Reading a nanobody interface on a FixG immunoglobulin-like domain

A methionine in a proline-glycine-methionine loop is the landmark of this site, with a glutamine, an asparagine and several hydrophobic residues on nearby strands. The target is the FixG C-terminal immunoglobulin-like domain-containing protein from a Cytophagales bacterium, and the binder is a 126-residue nanobody, numbered sequentially. All structures and binding changes here are computed predictions, not observations.

Target sequence: MVSLLLLRSDVETSILRTPGMTYQVREDGRISNLYNVSMLNKTTEELPLRLELVSPAGELSWVGDGISHVEQQASAEGTLFMIIDKQNLNPMKTEVEVAVYRGEELIETVKTNFMGPF

Starting binder: QVQLQESGGGLVAAGGSLRLSCAASGNIDGIGIMGWYRQAPGKERELVASIILNEFTFYADSVKGRFTISRDNAKNTVYLAMASLKPEDTAVYYCAAGRLRPGSPISFLAKDMDYWGQGTQVTVSS

The two are predicted to dock like this:
């Protein structure tokens, strides 16, 4: 059990596109998708957590206050936009990587899909 | 309980304009999603436009650039301004509302909306 404990994640993050909505083309020409985010804190301490879009280049923007801290042994939910220039997208689907930080420490990366025009 | 009342539907010639209204009443605290869906005969109800927190708007591709959703918070009323109407826009238009619940994911599927109006008919003649 030692090796399993050494590999156990302190946080579980889920980032999934909202059902019933595809992409939107912004007035500035960039493409946006809307995501439901869930972050589970498995530790015994409140964690300051943040998300950063690693690839492709783009922007994350929370709907409302977003998730900045997650209570011990609890989860938090939020909704955010990913906004990506069309030139950085593959036709139809693009894989997105999002980094999860605890303060300055990278604790995981999460992959999800971004829908764009064909 | 929330009640939604649509108005503004009718018959209009192709290329014309209409403005739909949806007044919300009742226990409206926590309503953060309002939008319009439409259903043509023999088809499923589909999203037309939505507004979240009076700030973020979404449009179906088929109506983008022709329809505009807006909200008047003082009147708790959502509007759908429809321009350049086409015969394929003919449908019953429904106002829908959803609560933003802390800790719950958001969905725009018709089955996941909390409240519905009775609908207003829009008919676009060619």
């Amino acid at each position: 059990m030692v090796s399993l404990l050494l590999l156990r994640s302190d946080v579980e993050t889920s980032i999934l596109r909202t059902p019933g909505m595809t992409y939107q083309v912004r007035e500035d020409g960039r493409i946006s998708n809307l995501y439901n985010v869930s972050m589970l804190n498995k530790t015994t301490e409140e964690l300051p957590l943040r998300l950063e879009l690693v690839s492709p280049a783009g922007e994350l923007s929370w709907v409302g206050d977003g998730i900045s801290h997650v209570e011990q042994q609890a989860s938090a939910e939020g909704t955010l936009f990913m906004i990506i220039d069309k030139q950085n997208l593959n036709p139809m689907k693009t894989e997105v990587e999002v980094a999860v930080y605890r303060g300055e420490e990278l604790i995981e990366t999460v992959k999800t899909n971004f829908m764009g025009p064909f | 309980q929330v009640q939604l009342q649509e108005s503004g539907g009718g018959l209009v010639a192709a290329g014309g304009s209409l403005r739909l209204s949806c007044a919300a009443s009742g226990n409206i605290d926590g309503i953060g999603i309002m939008g319009w869906y439409r259903q043509a005969p023999g088809k499923e109800r589909e999203l037309v436009a939505s507004i979240i927190l009076n700030e973020f708007t979404f449009y179906a591709d088929s109506v983008k650039g022709r329809f505009t959703i807006s909200r008047d918070n003082a009147k708790n009323t959502v509007y759908l301004a429809m321009a350049s109407l086409k015969p394929e826009d003919t449908a019953v238009y429904y106002c829908a509302a959803g609560r933003l619940r802390p800790g719950s994911p958001i969905s725009f599927l018709a089955k996941d909306m909390d409240y519905w109006g009775q609908g207003t008919q829009v008919t676009v003649s060619s």

Initially, the binder's CDR2 lies against target Met21, Gln24, Leu34, Val63 and Phe81, while CDR3 follows the target loop from Thr18 to Met21 and reaches Leu34, Asn36 and Thr79. Each candidate is compared with the parent sequence, meaning the best design so far. All changes are in the binder.

1. If you change Ile52 to Val, Leu53 to Ile and Ser107 to Phe, predicted binding drops sharply. In the parent sequence, Ile52 grazes target Leu34 and Val63, Leu53 rests on Val63, and CDR3 Ser107 meets Pro19. The candidate has no reliable placement, and either the reshaped CDR2 side chains or the bulky new ring could be responsible.

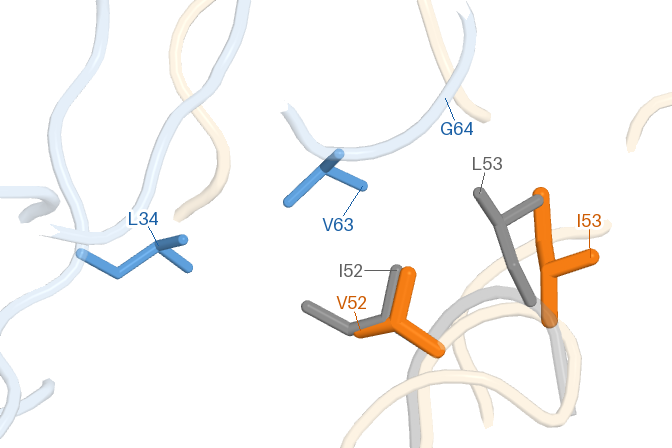
Leu53 to Ile and Ile52 to Val, overlaid on the earlier pose near target Leu34 and Val63, with old side chains gray, new ones orange and target residues blue. Each close-up shows one of several predicted models, with close polar atoms joined by dashes; the discussion ignores those that don't recur across predictions.

2. For Thr57 to Val, Ser104 to Asn and Leu109 to Ile, the predicted verdict is a much poorer binder. Thr57 and Ser104 only skim target Gln24 and Glu77, respectively, whereas Leu109 covers Pro19 and Gly20. These look like mild changes, yet together they leave the docking uncertain.

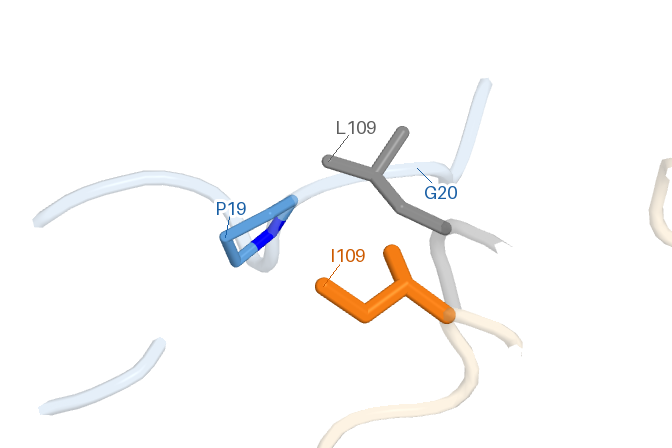
Leu109 to Ile beside target Pro19 and Gly20.

3. Modeling suggests that Phe108 to Leu costs a great deal of affinity. This CDR3 ring contacts target Thr18, Gly20, Met21 and Leu34, and its backbone hydrogen-bonds to that of Pro19. With Leu, no convincing complex emerges, so this parent sequence may depend on the ring's broad surface.

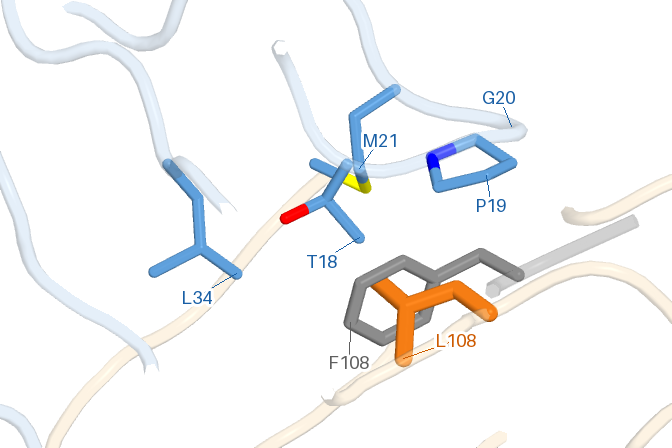
Phe108 to Leu among target Thr18, Pro19, Gly20, Met21 and Leu34.

4. Change Phe108 to Pro and expected binding falls steeply, with no dependable pose. Proline removes the ring and also lacks a backbone NH, which could disrupt the pairing with target Pro19.

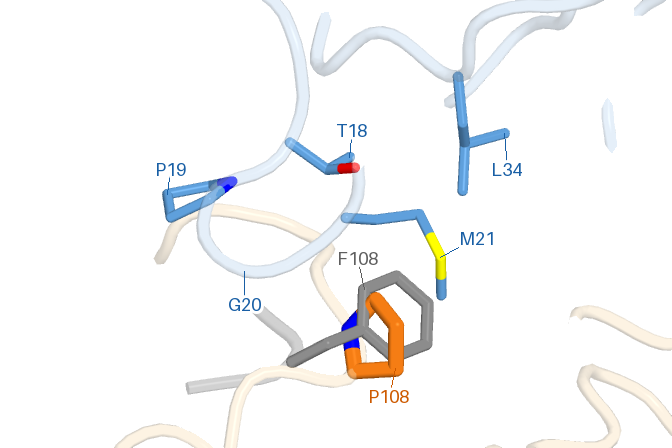
Phe108 to Pro, overlaid on the earlier pose by target Pro19, Met21 and Leu34.

5. Thr57 to Tyr, Tyr59 to Phe and Gly103 to Ser give a binder predicted to be weaker. Positions 57 and 103 still only brush target Gln24 and Glu77, but position 59 loses its backbone hydrogen bond to Gln24. Binder Leu47, Phe56 and Phe58 also lose touch with target Met21, Val63 and Leu34, respectively, which suggests that the CDR2 side has shifted.

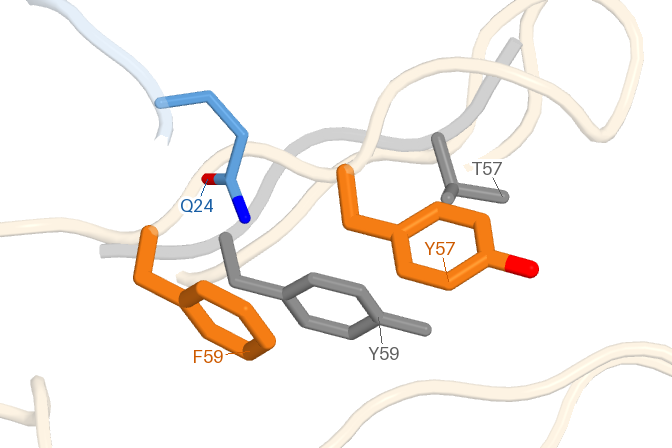
Tyr59 to Phe and Thr57 to Tyr near target Gln24.

6. In the model, Ser107 to Asn loses much of the affinity. Serine sits against target Pro19, right next to the backbone pairing at binder position 108. Asparagine leaves the binding mode unresolved, perhaps because a larger polar group fits poorly there.

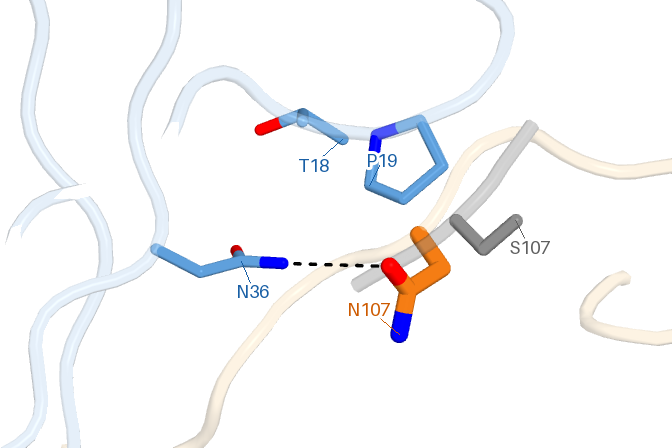
Ser107 to Asn near target Thr18, Pro19 and Asn36.

7. If you change Phe58 to Tyr, Arg101 to Gly and Phe108 to Leu, predicted binding goes up. Tyr58 keeps target Met21 and Gln24, gives up Leu34 and Phe81, and adds hydrogen bonds to Thr22, including its backbone, and from its own backbone to Gln24. Leu108 retains the Pro19 pairing and contact with Gly20 and Met21, but not Thr18 or Leu34. Position 101 stays off the interface.

Elsewhere, binder Ile52 gains target Met21 as framework Leu47 loses it, Ile106 gains Thr18, and the Thr57 backbone bonds to Gln24. Since Leu108 alone scores so poorly, its companions apparently compensate. The tyrosine hydroxyl is a plausible reason, but it is never tested separately. This becomes the parent sequence.

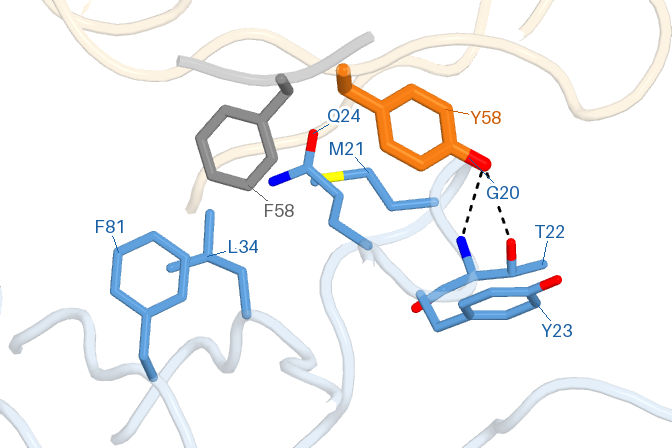
Phe58 to Tyr with target Met21, Thr22, Gln24, Leu34 and Phe81.

8. For Ile52 to Lys, Ser107 to Ala and Leu109 to Gln, the computed verdict is severe impairment. The original residues meet target Met21, Pro19 and the Pro19–Gly20 pair, respectively. No trustworthy pose remains, possibly because charged and polar groups replace hydrophobic ones against this loop.

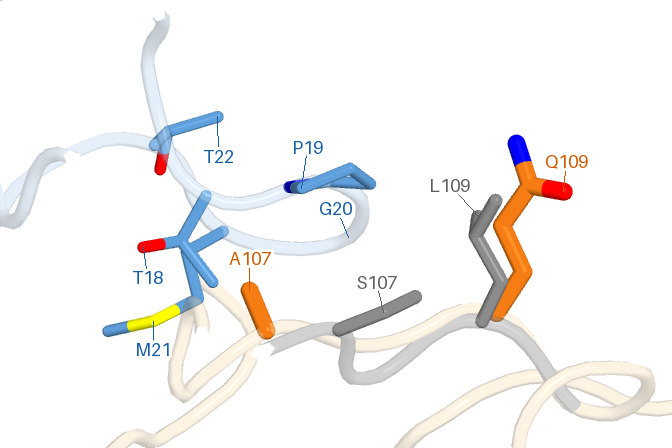
Leu109 to Gln and Ser107 to Ala, overlaid on the earlier pose along target Thr18 to Thr22.

9. Modeling indicates a large affinity loss for Leu108 to Tyr. Leucine fits against target Gly20 and Met21, while the tyrosine variant cannot be placed with confidence. Phenylalanine occupies this spot in the starting binder, so the hydroxyl or the altered surroundings may matter more than the ring itself.

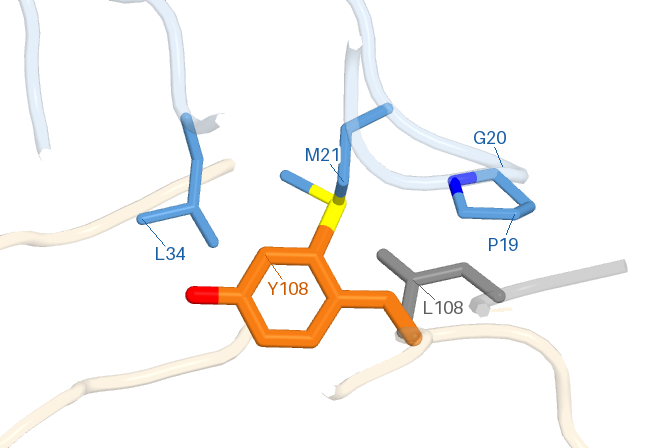
Leu108 to Tyr by target Pro19, Gly20, Met21 and Leu34.

10. Make Thr57 to Ile, Gly103 to Arg and Leu109 to Tyr, and expected binding plunges. The affected positions bond to target Gln24, skim Glu77 and cover Pro19 and Gly20, respectively. Arginine near glutamate looks attractive on paper, but the candidate yields no credible docking to support a salt bridge.

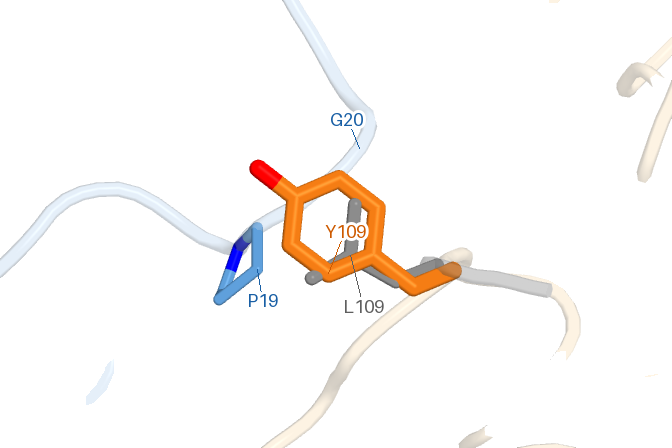
Leu109 to Tyr beside target Pro19 and Gly20.

11. The Ser107 to Glu variant is predicted to be a far weaker binder. The serine contact with target Pro19 gives way to an uncertain pose. Like the asparagine result, this suggests limited room, with the added burden of a charge beside a nonpolar ring.

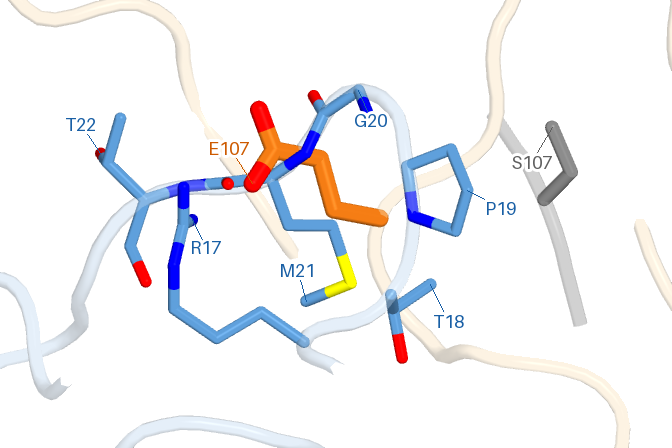
Ser107 to Glu, overlaid on the earlier pose near target Arg17, Thr18 and Pro19.

12. With Ile52 to Leu, Gly103 to Phe and Leu108 to Tyr, modeled affinity falls a long way. Ile52 and Leu108 both contact target Met21 in the parent sequence, and Gly103 lies at the fringe by Glu77. No firm pose is found, but Tyr108 does that alone, so we learn little about the other changes.

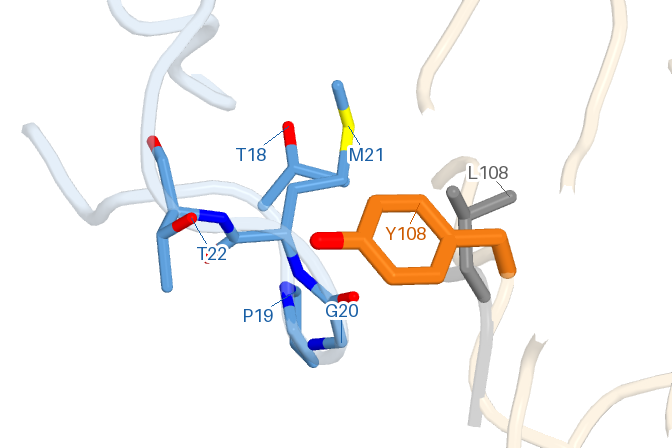
Leu108 to Tyr, overlaid on the earlier pose along target Thr18 to Thr22.

13. If you change Gly98 to Arg, predicted binding rises. Neither residue makes lasting contact with the target from this position at the base of CDR3, although binder Ile52 now reaches target Leu34. The effect may be indirect, perhaps through steadying the loop, but the contacts do not establish that. This becomes the parent sequence.

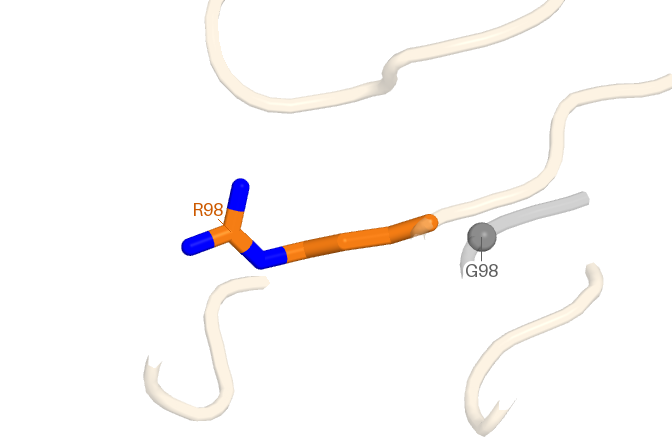
Gly98 to Arg, with no target residue close enough to draw.

14. For Pro102 to Lys, Pro105 to Arg and Leu109 to Gly, the predicted verdict is a greatly weakened binder. Pro102 grazes target Glu77, Pro105 rests on Asn36, and Leu109 covers Pro19 and Gly20. The docking becomes unreliable, plausibly because losing prolines and adding glycine loosens CDR3 while stripping away contact surface.

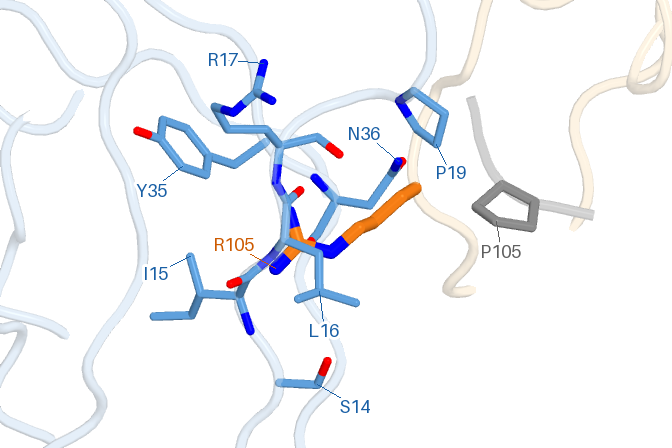
Pro105 to Arg, overlaid on the earlier pose near target Arg17, Pro19, Tyr35 and Asn36.

15. The model has Thr57 to Met, Leu108 to Glu and Leu109 to Gly losing affinity heavily. Thr57 bonds to target Gln24 through its backbone, and the leucines cover Pro19 through Met21. No pose is well supported, which would fit trading that hydrophobic cover for a charge and a gap.

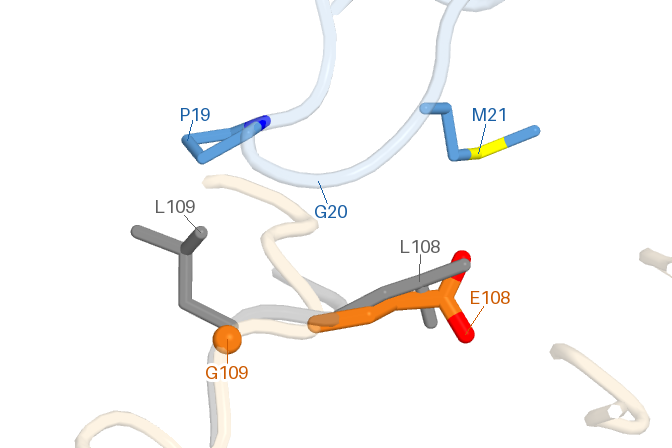
Leu108 to Glu and Leu109 to Gly, overlaid on the earlier pose at target Pro19, Gly20 and Met21.

16. Change Gly103 to Ile and expected binding goes down. The faint contact with target Glu77 disappears and nothing replaces it. That seems too little to explain the loss, so glycine may be allowing a CDR3 bend that a branched residue resists.

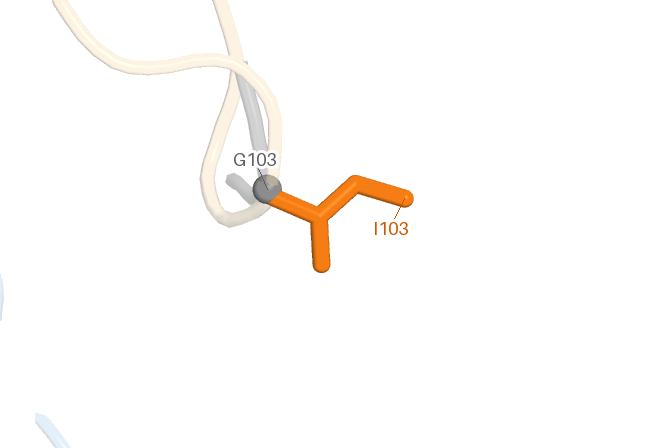
Gly103 to Ile, with no target residue near enough to draw.

17. Met34 to Ile, Leu109 to Gly and Lys111 to Gly give a binder predicted to be much worse. Binder Met34 in CDR1 and Lys111 in CDR3 have no persistent target contacts, so the only direct one at stake is Leu109 on target Pro19 and Gly20. The pose is again doubtful, though effects on loop structure cannot be excluded.

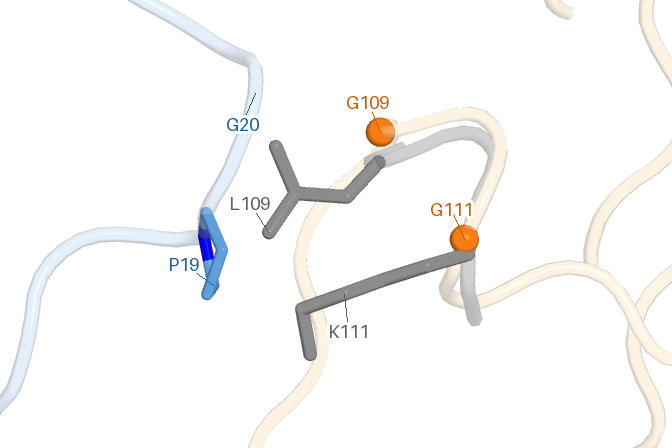
Leu109 to Gly and Lys111 to Gly, overlaid on the earlier pose near target Pro19 and Gly20.

18. Modeling suggests that Leu109 to Lys sacrifices a lot of affinity. Lysine still lies against target Pro19 and Gly20, so the contacts alone do not explain the drop. A flexible, charged chain may simply suit this patch less well than leucine.

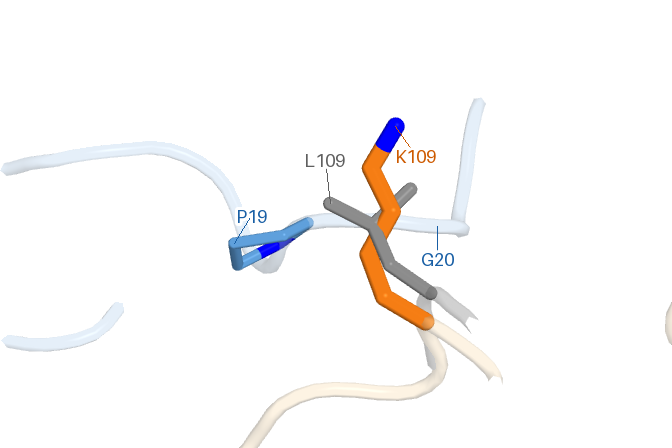
Leu109 to Lys beside target Pro19 and Gly20.

The best design overall is candidate 13, carrying Phe58 to Tyr, Gly98 to Arg, Arg101 to Gly and Phe108 to Leu. It is predicted to bind far better than the starting nanobody, with a confidently modeled interface.

Final binder: QVQLQESGGGLVAAGGSLRLSCAASGNIDGIGIMGWYRQAPGKERELVASIILNEFTYYADSVKGRFTISRDNAKNTVYLAMASLKPEDTAVYYCAARRLGPGSPISLLAKDMDYWGQGTQVTVSS

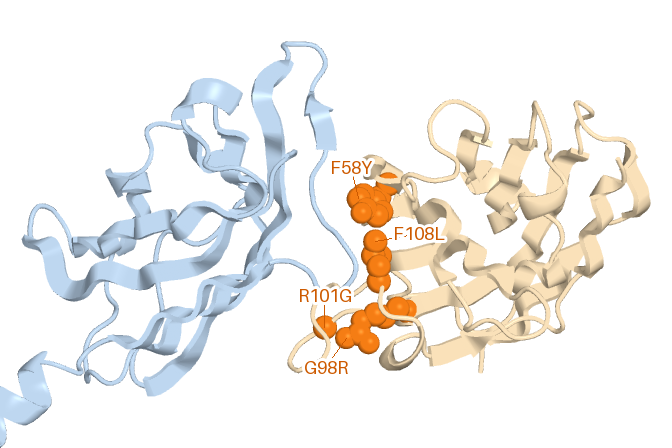
The final complex, with the target pale blue, the binder pale orange and side chains that differ from the start as orange spheres.

So what does this target want? The predictions favor a close fit along its Pro19–Gly20–Met21 loop, with small Ser107, the backbone pairing at 108 and hydrophobic Leu109. Leu108 is favored only in the company of Tyr58 and Gly101. Nearby, binder Pro105 meets target Asn36, while Ile106 bonds to it through its backbone and contacts Thr18, Leu34 and Thr79.

In CDR2, the favored arrangement has Tyr58 and the Thr57 backbone supplying hydrogen bonds around target Thr22 and Gln24. Hydrophobic Ile52 covers Met21 and Leu34, Leu53 and Phe56 meet Val63, and Phe56 also reaches Phe81. Away from the main contacts, the predictions favor Arg98 and keeping Gly103.

The changes to avoid, on these predictions, are larger residues at 107, proline or tyrosine at 108, lysine at 109 and isoleucine at 103. Other replacements of Leu109 fare badly too, though only in combinations where the blame cannot be assigned.